The starting design was an 81-residue minibinder against a UPF0339 protein from Actinomycetes.

Target sequence: MGRENVSGGGTMAGKFELYTDKAGKYRWRLKAGNGEIIAVGEAYESRAGCMNGIESVKRNAPLAEVKELMPH

Starting binder: SNLVVLPFRSEEDIPAIIREVKRRGQVLVRIDTVDPRDIEAFLRALREELGVDEEFVDLIRRIVRKRGPGLLLMLRRRRRQ

Computed backbone of the complex, before any changes:
Amino acid sequence: MGRENVSGGGTMAGKFELYTDKAGKYRWRLKAGNGEIIAVGEAYESRAGCMNGIESVKRNAPLAEVKELMPH
Amino acid sequence: SNLVVLPFRSEEDIPAIIREVKRRGQVLVRIDTVDPRDIEAFLRALREELGVDEEFVDLIRRIVRKRGPGLLLMLRRRRRQ
Repeated sequence: MGRENVSGGGTMAGKFELYTDKAGKYRWRLKAGNGEIIAVGEAYESRAGCMNGIESVKRNAPLAEVKELMPH
Repeated sequence: SNLVVLPFRSEEDIPAIIREVKRRGQVLVRIDTVDPRDIEAFLRALREELGVDEEFVDLIRRIVRKRGPGLLLMLRRRRRQ
């Protein structure tokens, strides 16, 4: 048995969608496999900026830790 | 470059969330409440402190109403004056 070849099921797979808003700016949204919107971000002035935002989430989310807020 | 997730559990979290967005430049916030008072206070702070546009505010409100808690928001420090 070589490399792992198990792929996730449809319920695990999500997708980023890039679209333009009413003002013509670029936005992304992350949808779960069932089509529910699970993450959104504010608009970007350029498509490249929006793509960089998506890549930032993809790169960092697996490693991100939930930080408890400490007002002091 | 490190992205953190901050839970928004009530309006009491709002000052700290705004502070972290401004300090880090960007964060993910998970909406952990459906209380209308908390949500509207949060949306007001996003508009006033971070310059979030009305289309984004309306989008957040609509998704929270439809799905309840759990929505993740990518929030950024205001890009320009």

The binder sat against the target by pairing backbones. In strand 1, Val5 hydrogen-bonded to target Glu65 and Lys67, while in strand 3, Leu72 and Met74 paired with the target's Ile38–Val40 stretch. Helix 3 covered target Ile37 and Val40, and helix 1 rested on target Leu69. All structures and binding outcomes here are computational estimates, and none has been measured.

## Step 1: Positions 20, 56 and 76

Glu20→Pro/Phe56→Met/Arg76→Met was predicted to make the binder far less potent than the start, and no reliable bound structure emerged. Phe56 had covered target Val40 through Glu42, and Arg76 had hydrogen-bonded to target Glu42, Ala43 and Tyr44. Methionine offers neither a ring nor arginine's polar tip, and proline can disrupt a helix, so any of these mutations could have hurt.

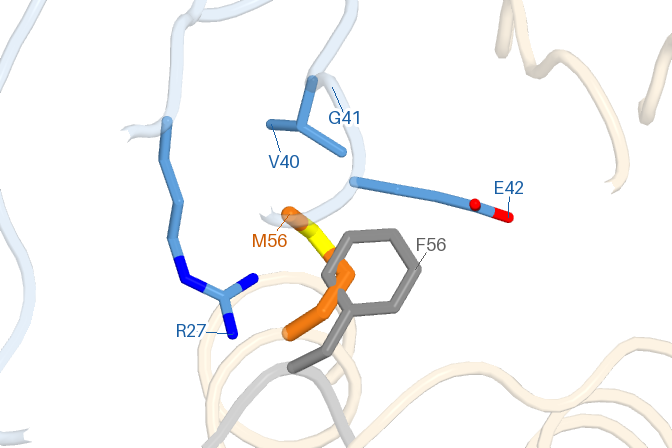
Phe56→Met, with the old side chain gray, the new one orange, and target Arg27 and Val40–Glu42 blue. Throughout, dashed lines are the polar contacts of just the one model drawn; the text follows the consensus of the predictions, so the two can differ.

## Step 2: Positions 2 and 74

After Asn2→Ile/Met74→Arg, the binder was expected to bind far more loosely, and its placement became uncertain. Asn2 had only grazed target Asn60, but Met74 had nestled against target Trp28 and Val57. Putting a charge on that nonpolar patch seems the likelier cause.

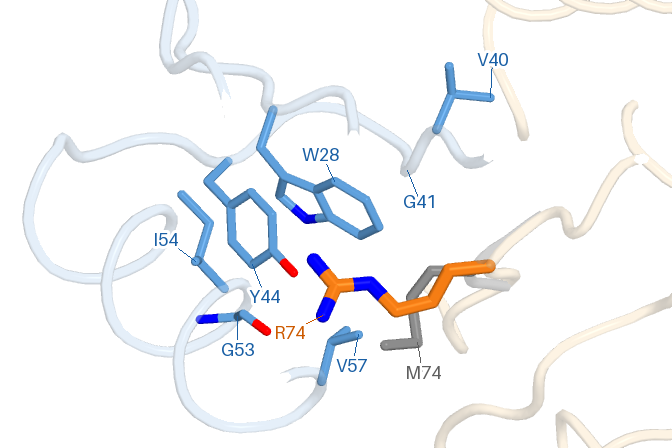
Met74→Arg, overlaid on the earlier pose, near target Trp28, Val40 and Val57.

## Step 3: Positions 59, 67 and 76

Variant Leu59→Phe/Arg67→Tyr/Arg76→Leu showed a large loss in computed affinity, with no dependable pose. In helix 3, Leu59 had touched target Val40 and Arg67 had formed a salt bridge with target Glu36. Removing both arginines beside an acidic stretch may have been costly, as may the added bulk at 59.

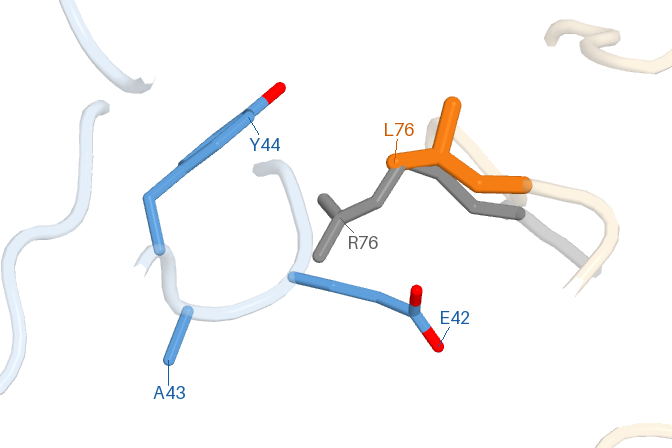
Arg76→Leu beside target Glu42, Ala43 and Tyr44.

## Step 4: Position 11

Following Glu11→Ala, the binder was predicted to bind about as tightly as the running best, still the start. Neither side chain at this helix 1 position made lasting contact with the target, which probably explains the tolerance.

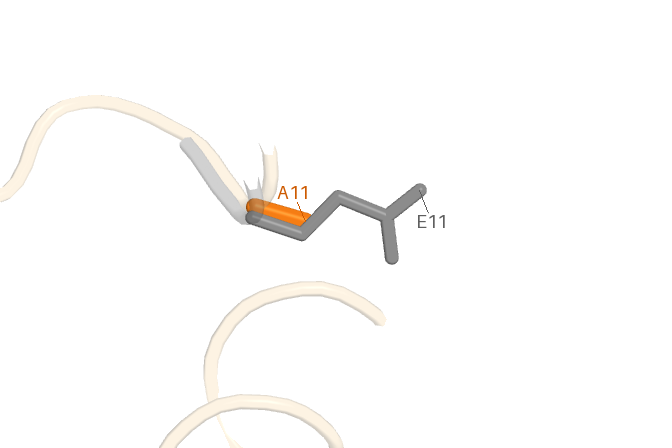
Glu11→Ala, with no target residue near enough to draw.

## Step 5: Positions 3, 4 and 56

The next change was Leu3→Met/Val4→Ile/Phe56→Leu, and modelled binding stayed about level. Met3 kept the contact with target Asn60, Ile4 leaned on target Lys67, and Leu56 covered the same residues as phenylalanine. A ring at 56 thus appeared dispensable, but the mutations were not kept.

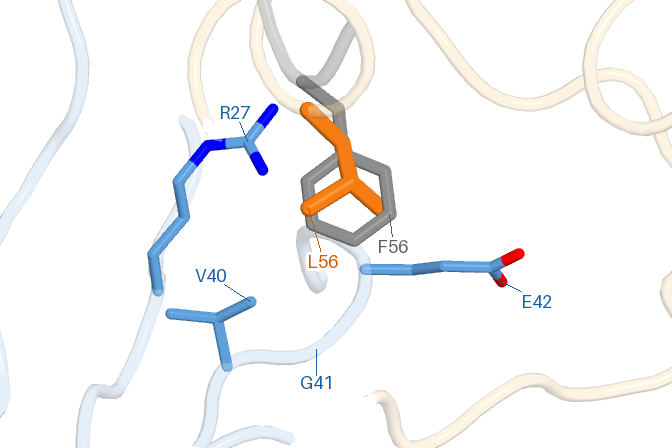
Phe56→Leu against target Val40, Gly41 and Glu42.

## Step 6: Positions 12 and 55

Glu12→Gly/Glu55→Met made the binder more potent in the prediction, and it became the running best. Position 12 had no steady contact before or after. Glu55, in helix 3, had held its negative charge near target Asp21, whereas methionine kept the packing against target Asp21 and Lys22 and also reached Ala23. Relief of that repulsion is a plausible reason, though neither mutation was tested alone.

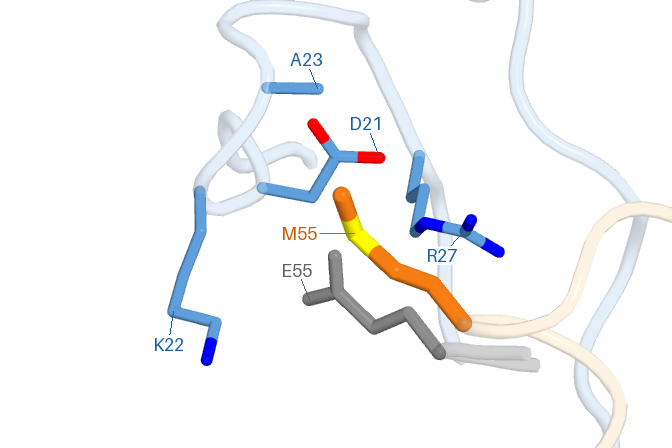
Glu55→Met beside target Asp21, Lys22 and Ala23.

## Step 7: Positions 6, 59 and 72

After Leu6→Ile/Leu59→Arg/Leu72→Gln, predicted binding was far looser, and the complex could not be modelled reliably. Leu6 had lain against target Lys67 and Leu69, Leu59 against target Val40, and Leu72 against target Ala39. The last two sites are nonpolar and probably suit charged or polar groups poorly.

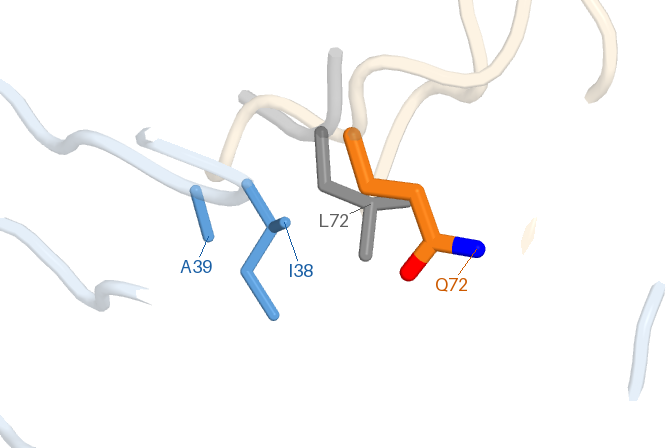
Leu72→Gln, overlaid on the earlier pose, beside target Ile38 and Ala39.

## Step 8: Positions 71 and 75

Variant Leu71→Ile/Leu75→Tyr lost a great deal of computed affinity. Yet both strand 3 positions gained contact: Ile71 reached target Ile37 and Ile38 as well as Ala39, and Tyr75 settled against target Glu42, which leucine had only brushed. The contacts do not explain this result.

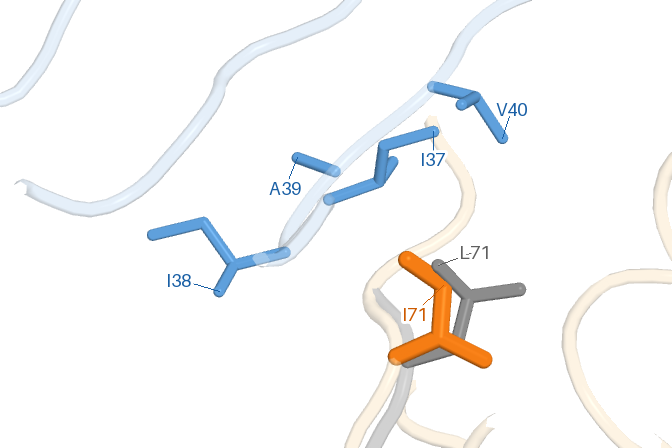
Leu71→Ile along target Ile37–Val40.

## Step 9: Position 13

Following Asp13→Asn, the binder was predicted to bind far more tightly, making it the new running best. Aspartate had only skimmed target Leu69 in the preceding design, while asparagine rested against it. Elsewhere, Pro7 met target Glu68 and Glu20 formed a salt bridge with target Lys67. The swap removes a charge with little change in size, which may have let helix 1 settle beside the target's leucine.

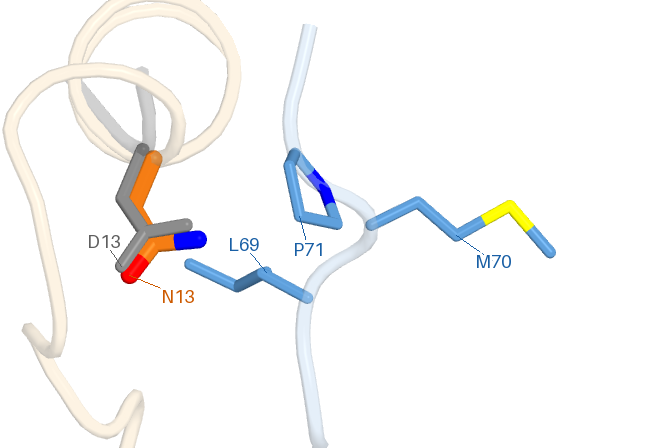
Asp13→Asn near target Leu69, Met70 and Pro71.

## Step 10: Positions 42, 60 and 74

The binder next received Phe42→Leu/Ile60→Val/Met74→Phe. Modelled binding improved, and all three were carried forward. Leu42 stayed off the interface and Val60 only grazed target Val40. Phe74 preserved methionine's backbone pairing and its contacts with target Trp28 and Val57. Its ring may fill that patch better, although the credit cannot be separated. Meanwhile, Arg76 traded its hydrogen bond to target Tyr44 for a salt bridge with target Glu42.

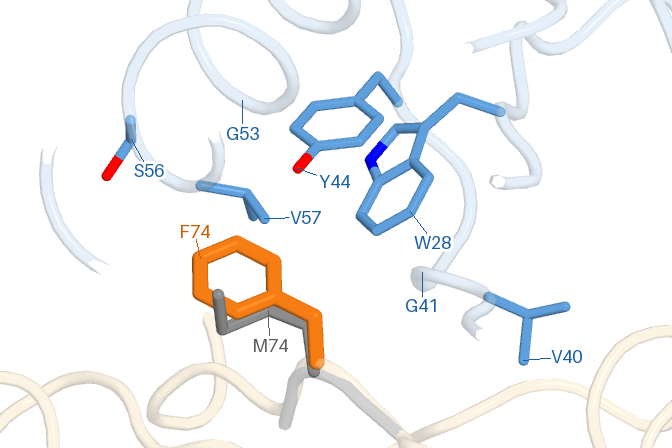
Met74→Phe among target Trp28, Val40, Tyr44 and Val57.

## Step 11: Positions 13, 59 and 72

Asn13→Gln/Leu59→Ala/Leu72→Met left predicted potency about equal to the running best, and was not kept. Gln13 hydrogen-bonded to the backbone of target Leu69 and touched target Pro71, Ala59 lost contact with target Val40, and Met72 maintained leucine's pairing and packing. Gains and losses may have cancelled.

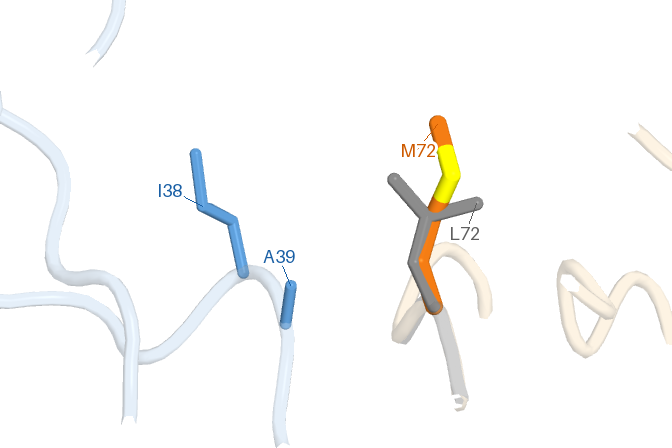
Leu72→Met beside target Ile38 and Ala39.

## Step 12: Positions 3, 5 and 16

After Leu3→Asn/Val5→Leu/Ala16→Gly, the binder was expected to bind more loosely. Leu3 had spanned target Asn60, Ala61 and Ala64, but asparagine kept only the first. Leu5 retained the backbone pairing, while Gly16 nearly lost touch with target Leu69. Thinner nonpolar packing, and perhaps a more flexible helix 1, could account for the decline.

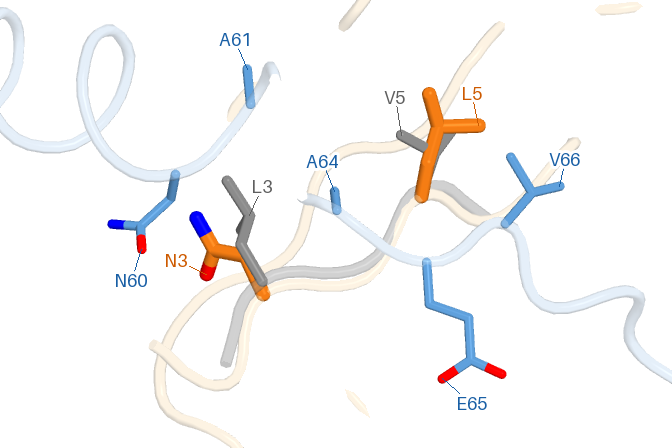
Val5→Leu and Leu3→Asn near target Asn60, Ala61, Ala64 and Val66.

## Step 13: Positions 4 and 7

Variant Val4→Ile/Pro7→Asp showed a loss in computed affinity. Position 4 stayed peripheral, but aspartate gave up proline's close fit against target Val66 and Glu68. An acid seems poorly matched to those nonpolar and acidic neighbours, and since Val4→Ile was tolerated in step 5, Pro7→Asp is the likelier cause.

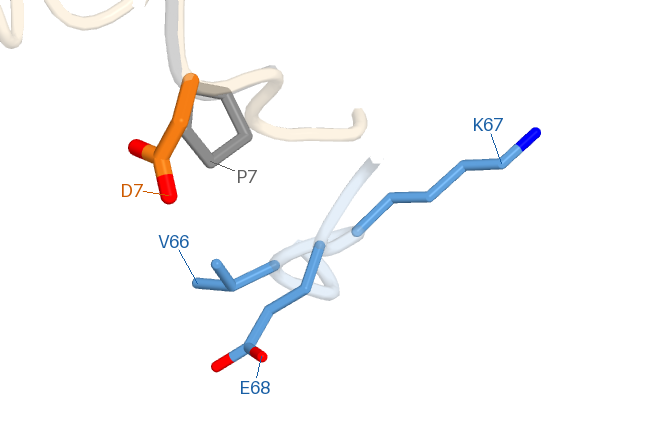
Pro7→Asp beside target Val66, Lys67 and Glu68.

## Step 14: Positions 15, 20 and 53

Following Pro15→Arg/Glu20→Ala/Asp53→Tyr, the binder was predicted to bind far less tightly, with no trustworthy placement. Pro15 had made no lasting contact, but Glu20 had formed a salt bridge with target Lys67, as had the loop residue Asp53 with target Arg27. Removing those acids plausibly contributed.

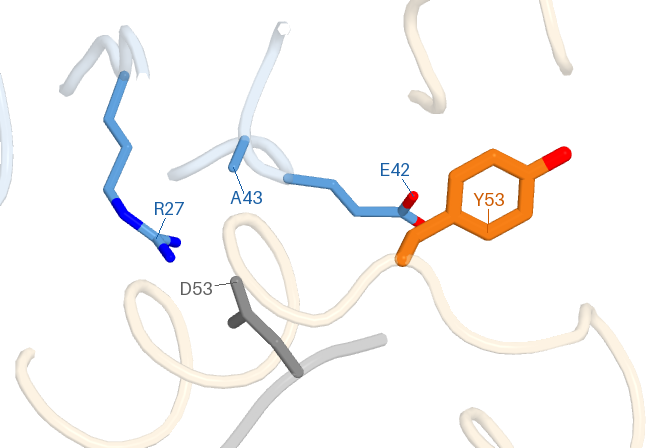
Asp53→Tyr, overlaid on the earlier pose, near target Arg27, Glu42 and Ala43.

## Step 15: Positions 9 and 71

The change here was Arg9→Asp/Leu71→Tyr, and modelled binding declined sharply. Reversing the charge at loop position 9 removed a salt bridge with target Glu68. Tyr71 touched only target Ile38, where leucine had spanned Ile37 through Ala39, and Arg76 lost its bonds to target Glu42. Either mutation could be responsible.

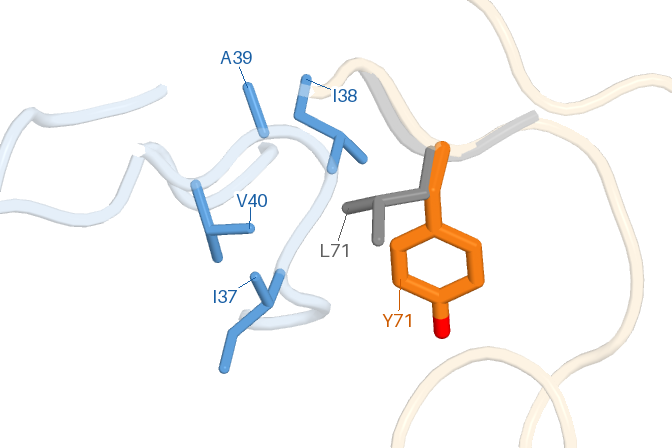
Leu71→Tyr along target Ile37–Val40.

## Step 16: Position 67

Arg67→Lys left the binder about equally potent in the prediction, and was not kept. Lysine still touched target Glu36 but lost the salt bridge and the hydrogen bond to target Ile37's backbone, suggesting that those bonds added little.

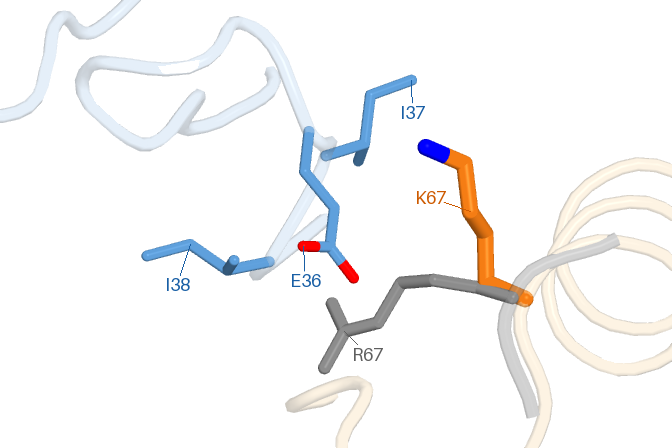
Arg67→Lys beside target Glu36, Ile37 and Ile38.

## What this target wants

The best design overall came from step 10 and was predicted to bind far better than the start. It carried Glu12→Gly/Asp13→Asn/Phe42→Leu/Glu55→Met/Ile60→Val/Met74→Phe.

Final binder: SNLVVLPFRSEGNIPAIIREVKRRGQVLVRIDTVDPRDIEALLRALREELGVDEMFVDLVRRIVRKRGPGLLLFLRRRRRQ

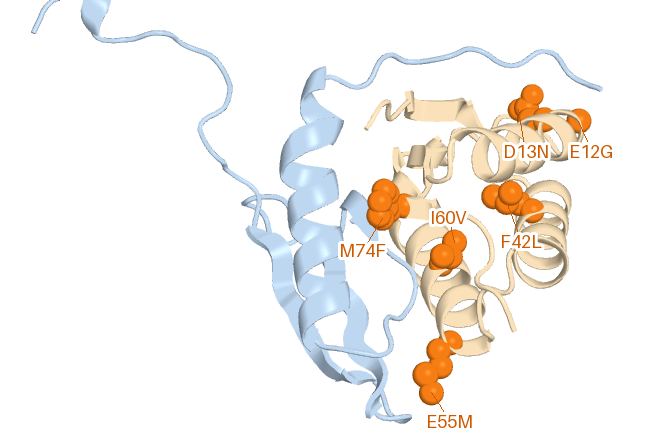
The final complex, with the target pale blue, the binder pale orange and the mutated side chains as orange spheres.

The predictions favor backbone pairing through binder positions 5, 72 and 74, surrounded by nonpolar packing. That means phenylalanine or methionine at 74 against target Trp28 and Val57, leucine or methionine at 72, and phenylalanine or leucine at 56, with Leu3, Pro7, Ala16 and Leu71 retained. They favor uncharged side chains at 13, beside target Leu69, and at 55, beside target Asp21. Of the gains, only Asp13→Asn was isolated.

Around that core, the predictions favor complementary charges: binder Arg9, Glu20, Asp53 and Arg76 opposite target Glu68, Lys67, Arg27 and Glu42, respectively, with arginine or lysine at 67. They argue against charged or polar groups at 7, 59, 72 and 74, and against replacing Leu71 or Arg76, though each of these warnings comes from mutations made in combination.